The starting design is a nanobody modelled against a RelE/ParE family toxin from a type II toxin-antitoxin system of Capnocytophaga.

Target: MDTLKIVWLPQARIQFHEIITYWAEELESVSYVQKIREDVQRVLEILKFSPRIGRTVEDTNEEVRRVTILRNYSIFYKWVEDYHEIQIIAFWDNRNDPNKLDLSY

Starting nanobody: EVQLVESGGGLVQAGGSLGLSCSASGLTSSIIFMGWYRQAPGKQREFVARIFSSGRKKYADTVKGRFTISRDNAKNTVYLQMNSLKPEDTAVYYCSSLTIDGEYYWGQGTLVTVSS

Modelled complex:
């Protein structure tokens, strides 16, 4: 079985980097940053084989799916079959103002 | 391949000084910080010092006032100046780096021995 390719779109990459940087600067230990990265990596590996595990997001014409990690963060993604890809469109802190979340791509 | 390479370790008398350096190569993303940990025989690895890309520095309480961390403006090289060394500072010193992607790297370590 061929695995899907993970592609981080620019918004999602920036959001992920901002969250990692914030906690790396805020905490003495790197353990929470490492936990975020490990759980993200684990979810991405699952998505390569099982792209439908995320819940569909309302008002995206069933194109966008969501997986929550550590209860605090969400990975928003599209499964683009023609390109054999999972496109990561947002990495979101669930405590942020949901009106600022942009899922249009 | 990412590599962190320490240098500068050696034998020094108590009260003396020693400078360590670490160069990072092969990184594919920006560094959030570089720093130093140490591990004495039979003990857990402990934090020593860290310098962030912003220039902000953090030190363990056991080394404050004696150790100074700095970096080259050209980046990817970090230094640890160790003054007023004590036998308790004897350890393998490891360079570490955290990238903006959350990747955490370690060097192989350099031995510092402080004799009484």
């Amino acid at each position: 079985m061929d695995t899907l390719k993970i592609v981080w779109l620019p918004q999602a990459r920036i959001q992920f980097h901002e969250i990692i940087t914030y906690w790396a600067e805020e905490l003495e230990s790197v353990s929470y940053v490492q936990k975020i990265r490990e759980d993200v990596q684990r979810v991405l590996e699952i998505l390569k084989f099982s792209p439908r595990i995320g819940r569909t997001v309302e008002d995206t014409n069933e194109e966008v799916r969501r997986v929550t990690i550590l209860r605090n963060y969400s990975i928003f993604y599209k499964w683009v079959e023609d390109y054999h890809e999972i496109q990561i469109i947002a990495f979101w802190d669930n405590r942020n103002d949901p009106n600022k979340l942009d899922l249009s791509y | 391949e990412v590599q962190l390479v320490e240098s500068g370790g050696g034998l020094v008398q108590a009260g003396g000084s020693l400078g360590l350096s670490c160069s990072a190569s092969g990184l594919t993303s920006s560094i959030i910080f570089m720093g130093w940990y140490r591990q004495a025989p039979g003990k857990q690895r402990e934090f020593v010092a860290r310098i962030f890309s912003s220039g902000r520095k953090k030190y363990a309480d056991t080394v404050k006032g004696r150790f100074t961390i700095s970096r080259d403006n050209a980046k990817n090289t970090v230094y640890l100046q160790m003054n007023s060394l004590k036998p308790e500072d004897t350890a393998v010193y490891y360079c570490s780096s955290l990238t903006i992607d959350g990747e955490y790297y370690w060097g192989q370590g350099t031995l510092v021995t402080v004799s009484s």

Residues are numbered sequentially along each chain, not by an antibody scheme. In the binder's CDR1, Ile32 rests on target Ile20, Thr21 and Ala24, and Phe33 on target Val30. In CDR2, Phe52 lies against target Glu25, while Arg50 and Arg56 hydrogen-bond to the target backbone at Glu28 and Glu25. CDR3 reaches target His17, Val30, Val33 and Arg37.

All structures and binding changes here are computational predictions, not observations. Each design makes substitutions in the template, the best binder so far.

## Design 1

What happens with arginine in place of Lys58, asparagine in place of Ile100 and alanine in place of Gly102?

Result: Predicted affinity increases. In CDR2, Arg58 forms a salt bridge with target Glu28, which lysine only grazed. In CDR3, Asn100 keeps the contact with target His17, while Ala102 settles against target Phe16, Ile20 and Arg37, hydrogen-bonding to the last through its backbone. Charge pairing and the added methyl may both help. This becomes the template.

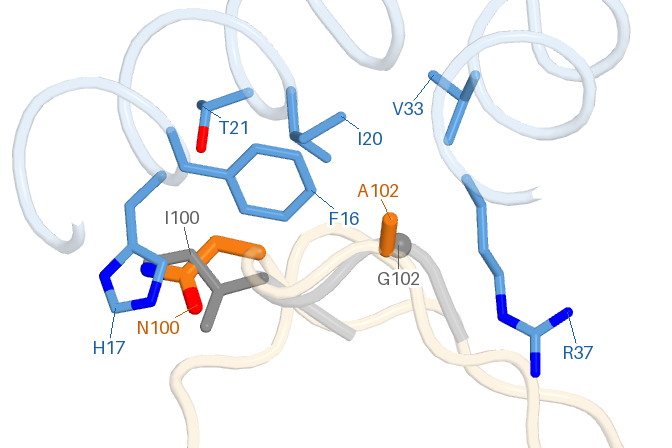
Positions 100 and 102, with old side chains gray, new ones orange and target residues, including His17, Ile20 and Arg37, blue. Dashes in these pictures mark polar contacts in a single prediction; the description keeps to bonds found in a majority of the models.

## Design 2

How does CDR2 fare with arginine in place of Phe52, leucine in place of Arg56 and isoleucine in place of Arg58?

Result: Predicted binding is far weaker, and no reliable pose emerges. Both original arginines formed salt bridges with target Glu28, which hydrocarbon side chains cannot do. The ring packed against target Glu25 and Glu28 also goes.

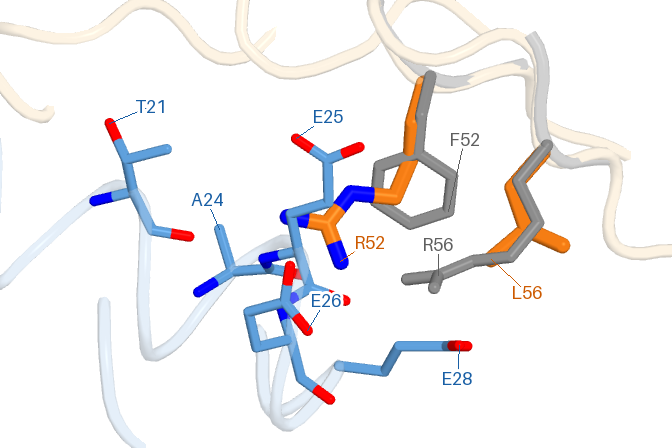
Arg52 and Leu56 laid onto the template's pose near target Glu25 and Glu28.

## Design 3

What does serine in place of Phe52 do alone?

Result: It is predicted to weaken binding greatly. Serine makes no lasting contact where the ring covered target Glu25 and Glu28, and binder Arg58 stops packing on Glu28. Binder Phe33 gains a contact with target Ala24, but this template apparently needs the lost packing more.

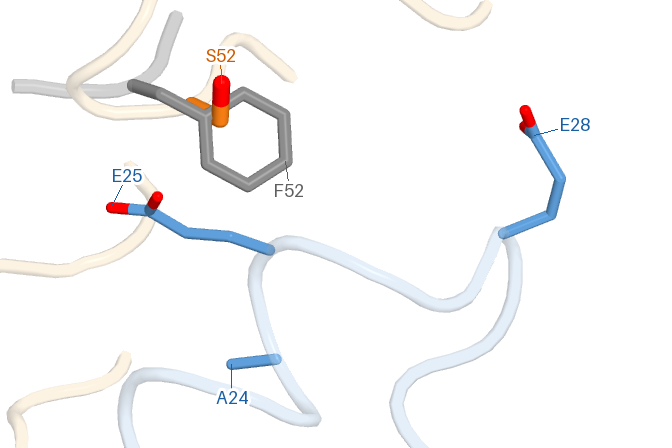
Serine in place of Phe52, near target Ala24, Glu25 and Glu28.

## Design 4

What follows from arginine in place of Phe52, tryptophan in place of Ser54 and asparagine in place of Asp101?

Result: Predicted affinity falls sharply, leaving the pose uncertain. Asp101 only brushed the target, but Phe52 packed against target Glu25 and Ser54 hydrogen-bonded to it. Larger replacements may crowd that part of CDR2.

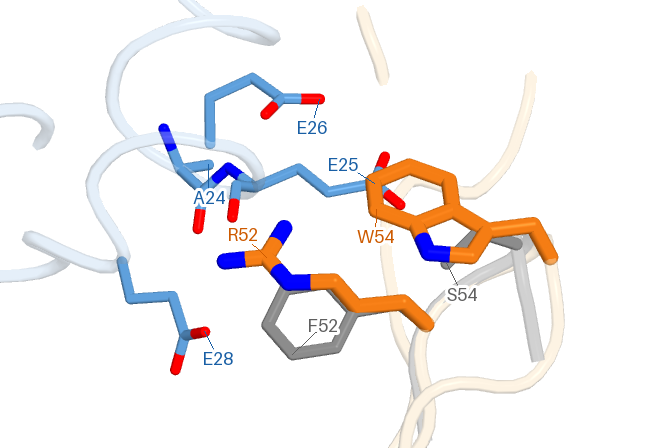
Arg52 and Trp54 laid onto the template's pose near target Glu25 and Glu28.

## Design 5

How about tyrosine in place of Phe33, lysine in place of Arg56 and tyrosine in place of Asp101?

Result: The modelled interaction gets much weaker, with no dependable pose. Phe33 rested on target Val30, where a hydroxyl may fit poorly. Lysine keeps the charge of Arg56 but may not reproduce its bonds to target Glu28 and the Glu25 backbone. No single substitution can be blamed.

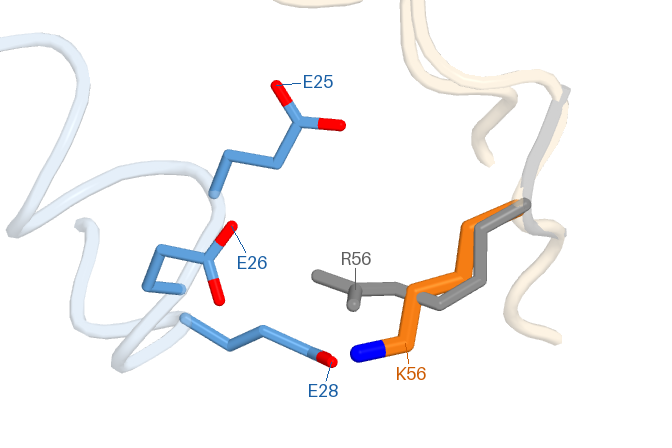
Lysine in place of Arg56, laid onto the template's pose near target Glu25 and Glu28.

## Design 6

What is the effect of threonine in place of Lys57, glutamate in place of Asn100 and glycine in place of Ala102?

Result: Predicted affinity is far lower, and the binder cannot be placed with confidence. Lys57 had no steady contact. The likelier causes lie in CDR3, which gains a charge beside target His17 and loses the methyl against target Phe16 and Ile20.

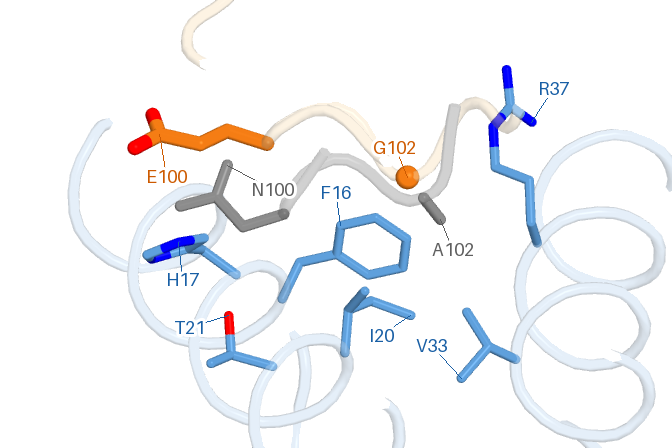
Glu100 and Gly102 with target Phe16, His17, Ile20 and Arg37.

## Design 7

What comes of serine in place of Phe52, tryptophan in place of Asp101 and glutamate in place of Tyr104?

Result: Predicted binding is stronger. Where aspartate hardly reached the target, Trp101 packs against its Trp8, Arg13, Phe16 and His17, and hydrogen-bonds to His17 and, through the binder backbone, to Arg37. Ser52 and Glu104 make less contact than the rings they replace, and binder Ser54 loses its bond to target Glu25.

Since Ser52 alone was unfavorable, the broad indole plausibly drives the gain, though it is not tested separately. All three substitutions enter the template.

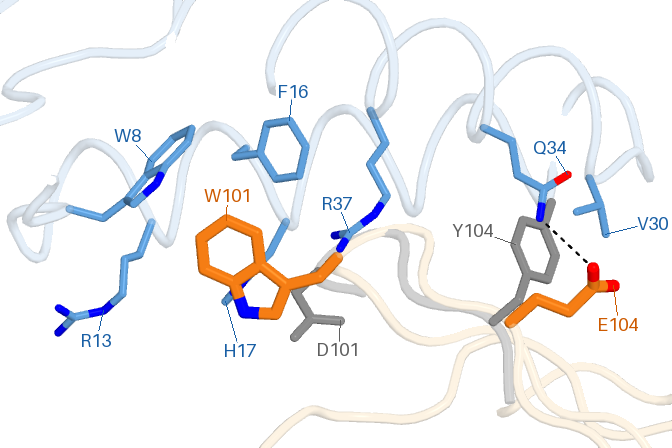
Trp101 and Glu104 with target Trp8, Arg13, Phe16, His17, Val30 and Gln34.

## Design 8

What happens with arginine in place of Ser54, valine in place of Leu98 and histidine in place of Ala102?

Result: Predicted affinity decreases steeply, without a trustworthy pose. Ser54 was only skimming target Glu25. Valine may fall short of target Val30, which Leu98 touched, and histidine may overfill alanine's space among target Ile20, Val33 and Arg37.

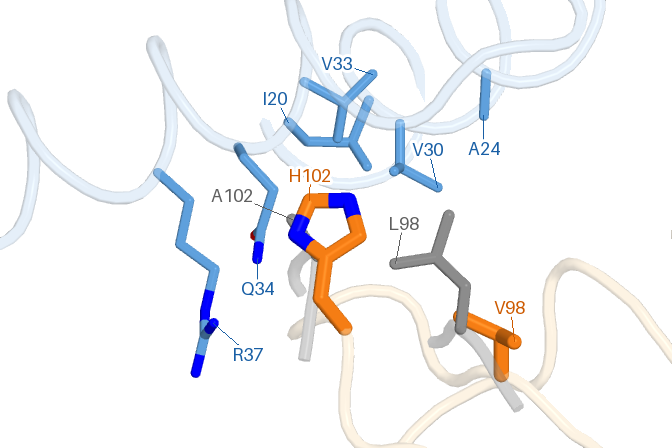
Val98 and His102 with target Ile20, Val30, Val33 and Arg37.

## Design 9

What does threonine in place of Ala102 do?

Result: The modelled interaction gets far weaker, and the pose is unresolved. Threonine brings a branch and a hydroxyl to where alanine met target Ile20, Val33 and Arg37. Together with the glycine and histidine designs, this suggests a space suited to a methyl group.

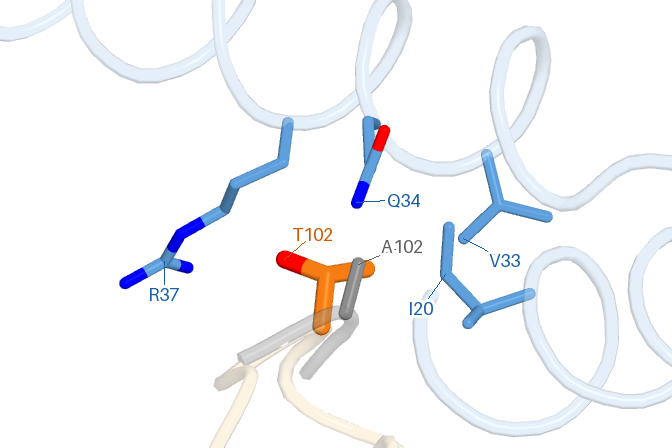
Threonine in place of Ala102, near target Ile20, Val33 and Arg37.

## Design 10

How does the binder fare with tyrosine in place of Arg50, arginine in place of Ser53 and isoleucine in place of Glu104?

Result: Predicted affinity is lower. Tyr50 hydrogen-bonds to target Glu28, replacing arginine's bond to that residue's backbone. Arg53 scarcely touches the target, like the serine before it, and Ile104 improves packing on target Val30 and Gln34. These contacts do not clearly explain the decline.

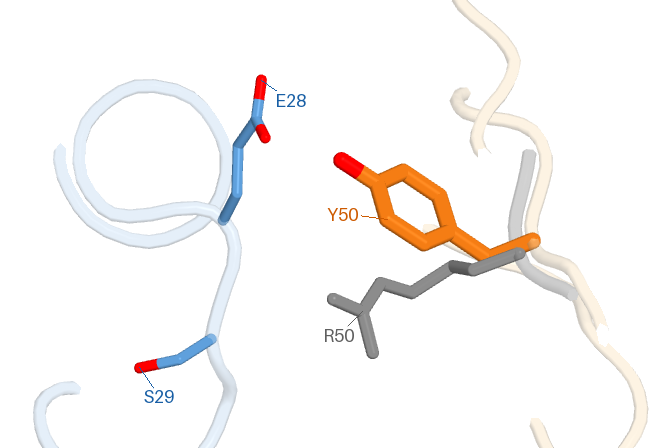
Tyrosine in place of Arg50, beside target Glu28 and Ser29.

## Design 11

What follows from lysine in place of Phe33, tryptophan in place of Thr99 and tyrosine in place of Trp101?

Result: The combination is predicted to weaken binding severely, and no convincing pose forms. It puts a charge where Phe33 met target Ala24, adds bulk where Thr99 grazed target Ile20, and shrinks the ring against target Trp8 and Phe16. Any of these could contribute.

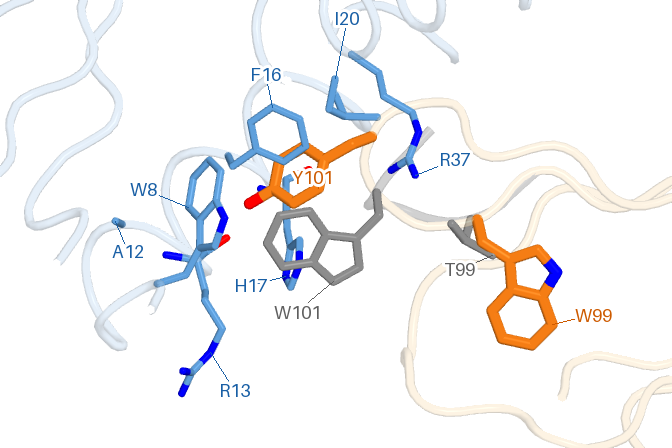
Trp99 and Tyr101 laid onto the template's pose near target Trp8, Phe16 and Ile20.

## Design 12

What about isoleucine in place of Thr99?

Result: Predicted binding is much weaker, with the binder's placement in doubt. Threonine made only glancing contact with target Ile20, so contacts do not explain this. It may instead support the shape of CDR3.

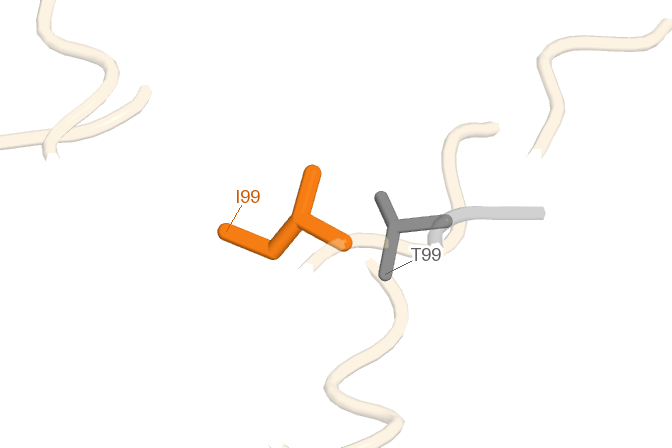
Isoleucine in place of Thr99, with no target residue close enough to draw.

## Design 13

What is the effect of glutamate in place of Leu98?

Result: Predicted affinity drops heavily, and no pose is well supported. Leucine lay against target Val30, and burying a carboxylate on this nonpolar patch is probably costly.

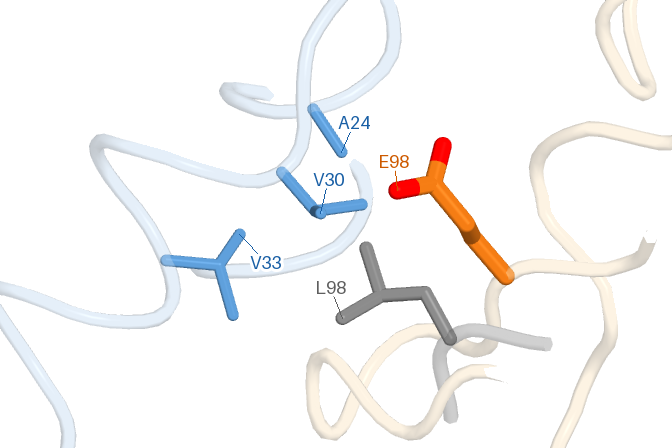
Glutamate in place of Leu98, near target Ala24, Val30 and Val33.

## Design 14

What does leucine in place of Phe33 do?

Result: It is predicted to strengthen binding. This CDR1 position keeps its packing on target Ala24 and releases target Glu25, which regains its hydrogen bond with binder Ser54. A smaller nonpolar side chain may let the neighboring loop sit better. Leu33 joins the template.

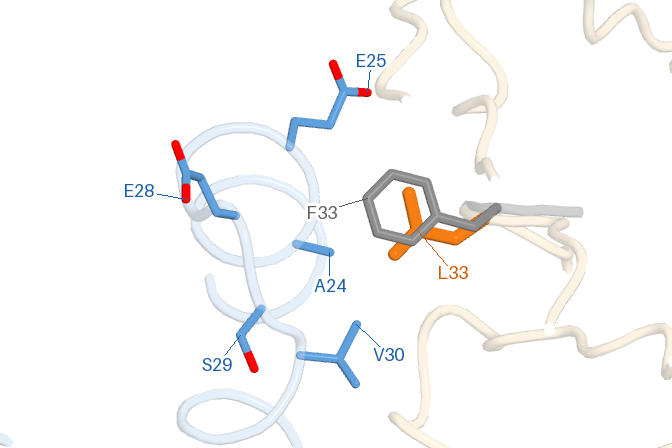
Leucine in place of Phe33, near target Ala24, Glu25 and Val30.

## Design 15

What comes of lysine in place of Arg58, leucine in place of Asn100 and aspartate in place of Trp101?

Result: Predicted affinity is much lower. Leu100 still touches target His17, and Asp101 keeps hydrogen bonds to target His17 and Arg37, but the indole's broad packing vanishes. Lys58 loses arginine's packing on target Glu28, and both it and binder Arg56 let go of the target's Glu25 backbone. The losses at both ends of the interface probably add up.

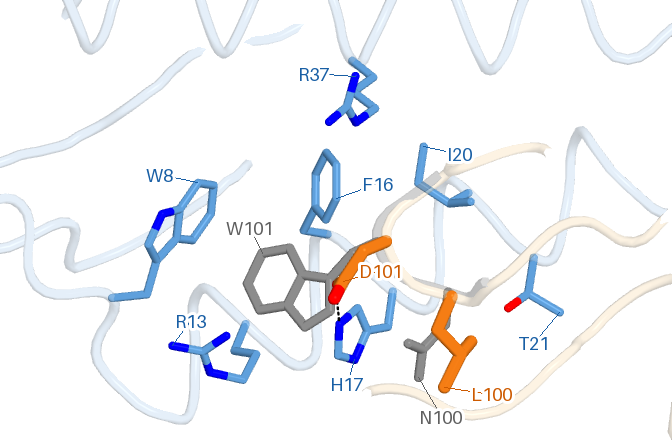
Leu100 and Asp101 with target Trp8, Phe16, His17 and Arg37.

## Design 16

What happens with isoleucine in place of Leu98?

Result: Predicted affinity is essentially unchanged. Isoleucine packs on target Val30, which leucine now only brushes, and binder Ser52 gains a hydrogen bond to target Glu25. A nonpolar side chain of the same size seems to serve equally well, and the template keeps leucine.

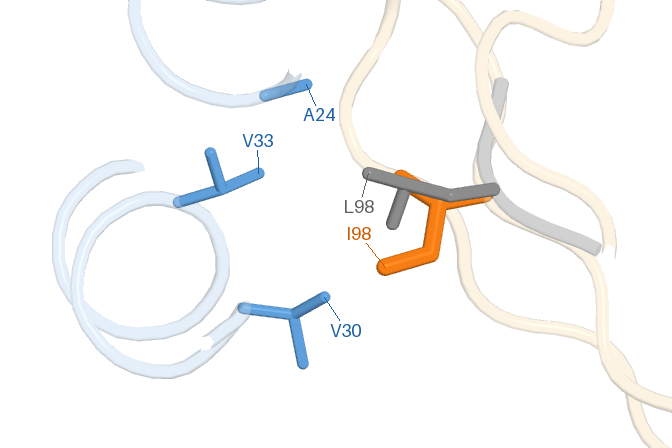
Isoleucine in place of Leu98, near target Ala24, Val30 and Val33.

## What the predictions favor

Design 14 is the best overall, with a confidently modelled interface and far stronger predicted binding than the start.

Final nanobody: EVQLVESGGGLVQAGGSLGLSCSASGLTSSIILMGWYRQAPGKQREFVARISSSGRKRYADTVKGRFTISRDNAKNTVYLQMNSLKPEDTAVYYCSSLTNWAEEYWGQGTLVTVSS

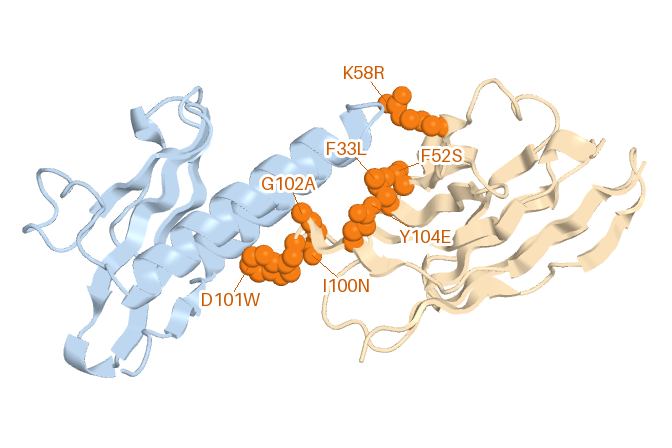
The final complex, target pale blue and binder pale orange, with side chains changed from the start as orange spheres.

Against the target's helices, the predictions favor nonpolar side chains of carefully matched size. Binder Trp101 covers target Trp8, Arg13, Phe16 and His17, and small Ala102 fits by target Ile20 and Arg37. Binder Ile32 and Leu33 meet target Ala24, and leucine or isoleucine at 98 suits target Val30.

Around the target's acidic stretch from Glu25 to Glu28, they favor hydrogen-bond donors: binder Arg50, Arg56 and Arg58 for the backbone, and Ser54 for Glu25.

They argue against charge at 98, enlarging Ala102 and replacing Thr99 with a bulkier nonpolar residue. Designs that give up the CDR2 arginines or Trp101 also fare poorly, though always alongside other substitutions. Serine at 52 is tolerated only in the designs that also carry Trp101 and Glu104, so it is best not introduced alone.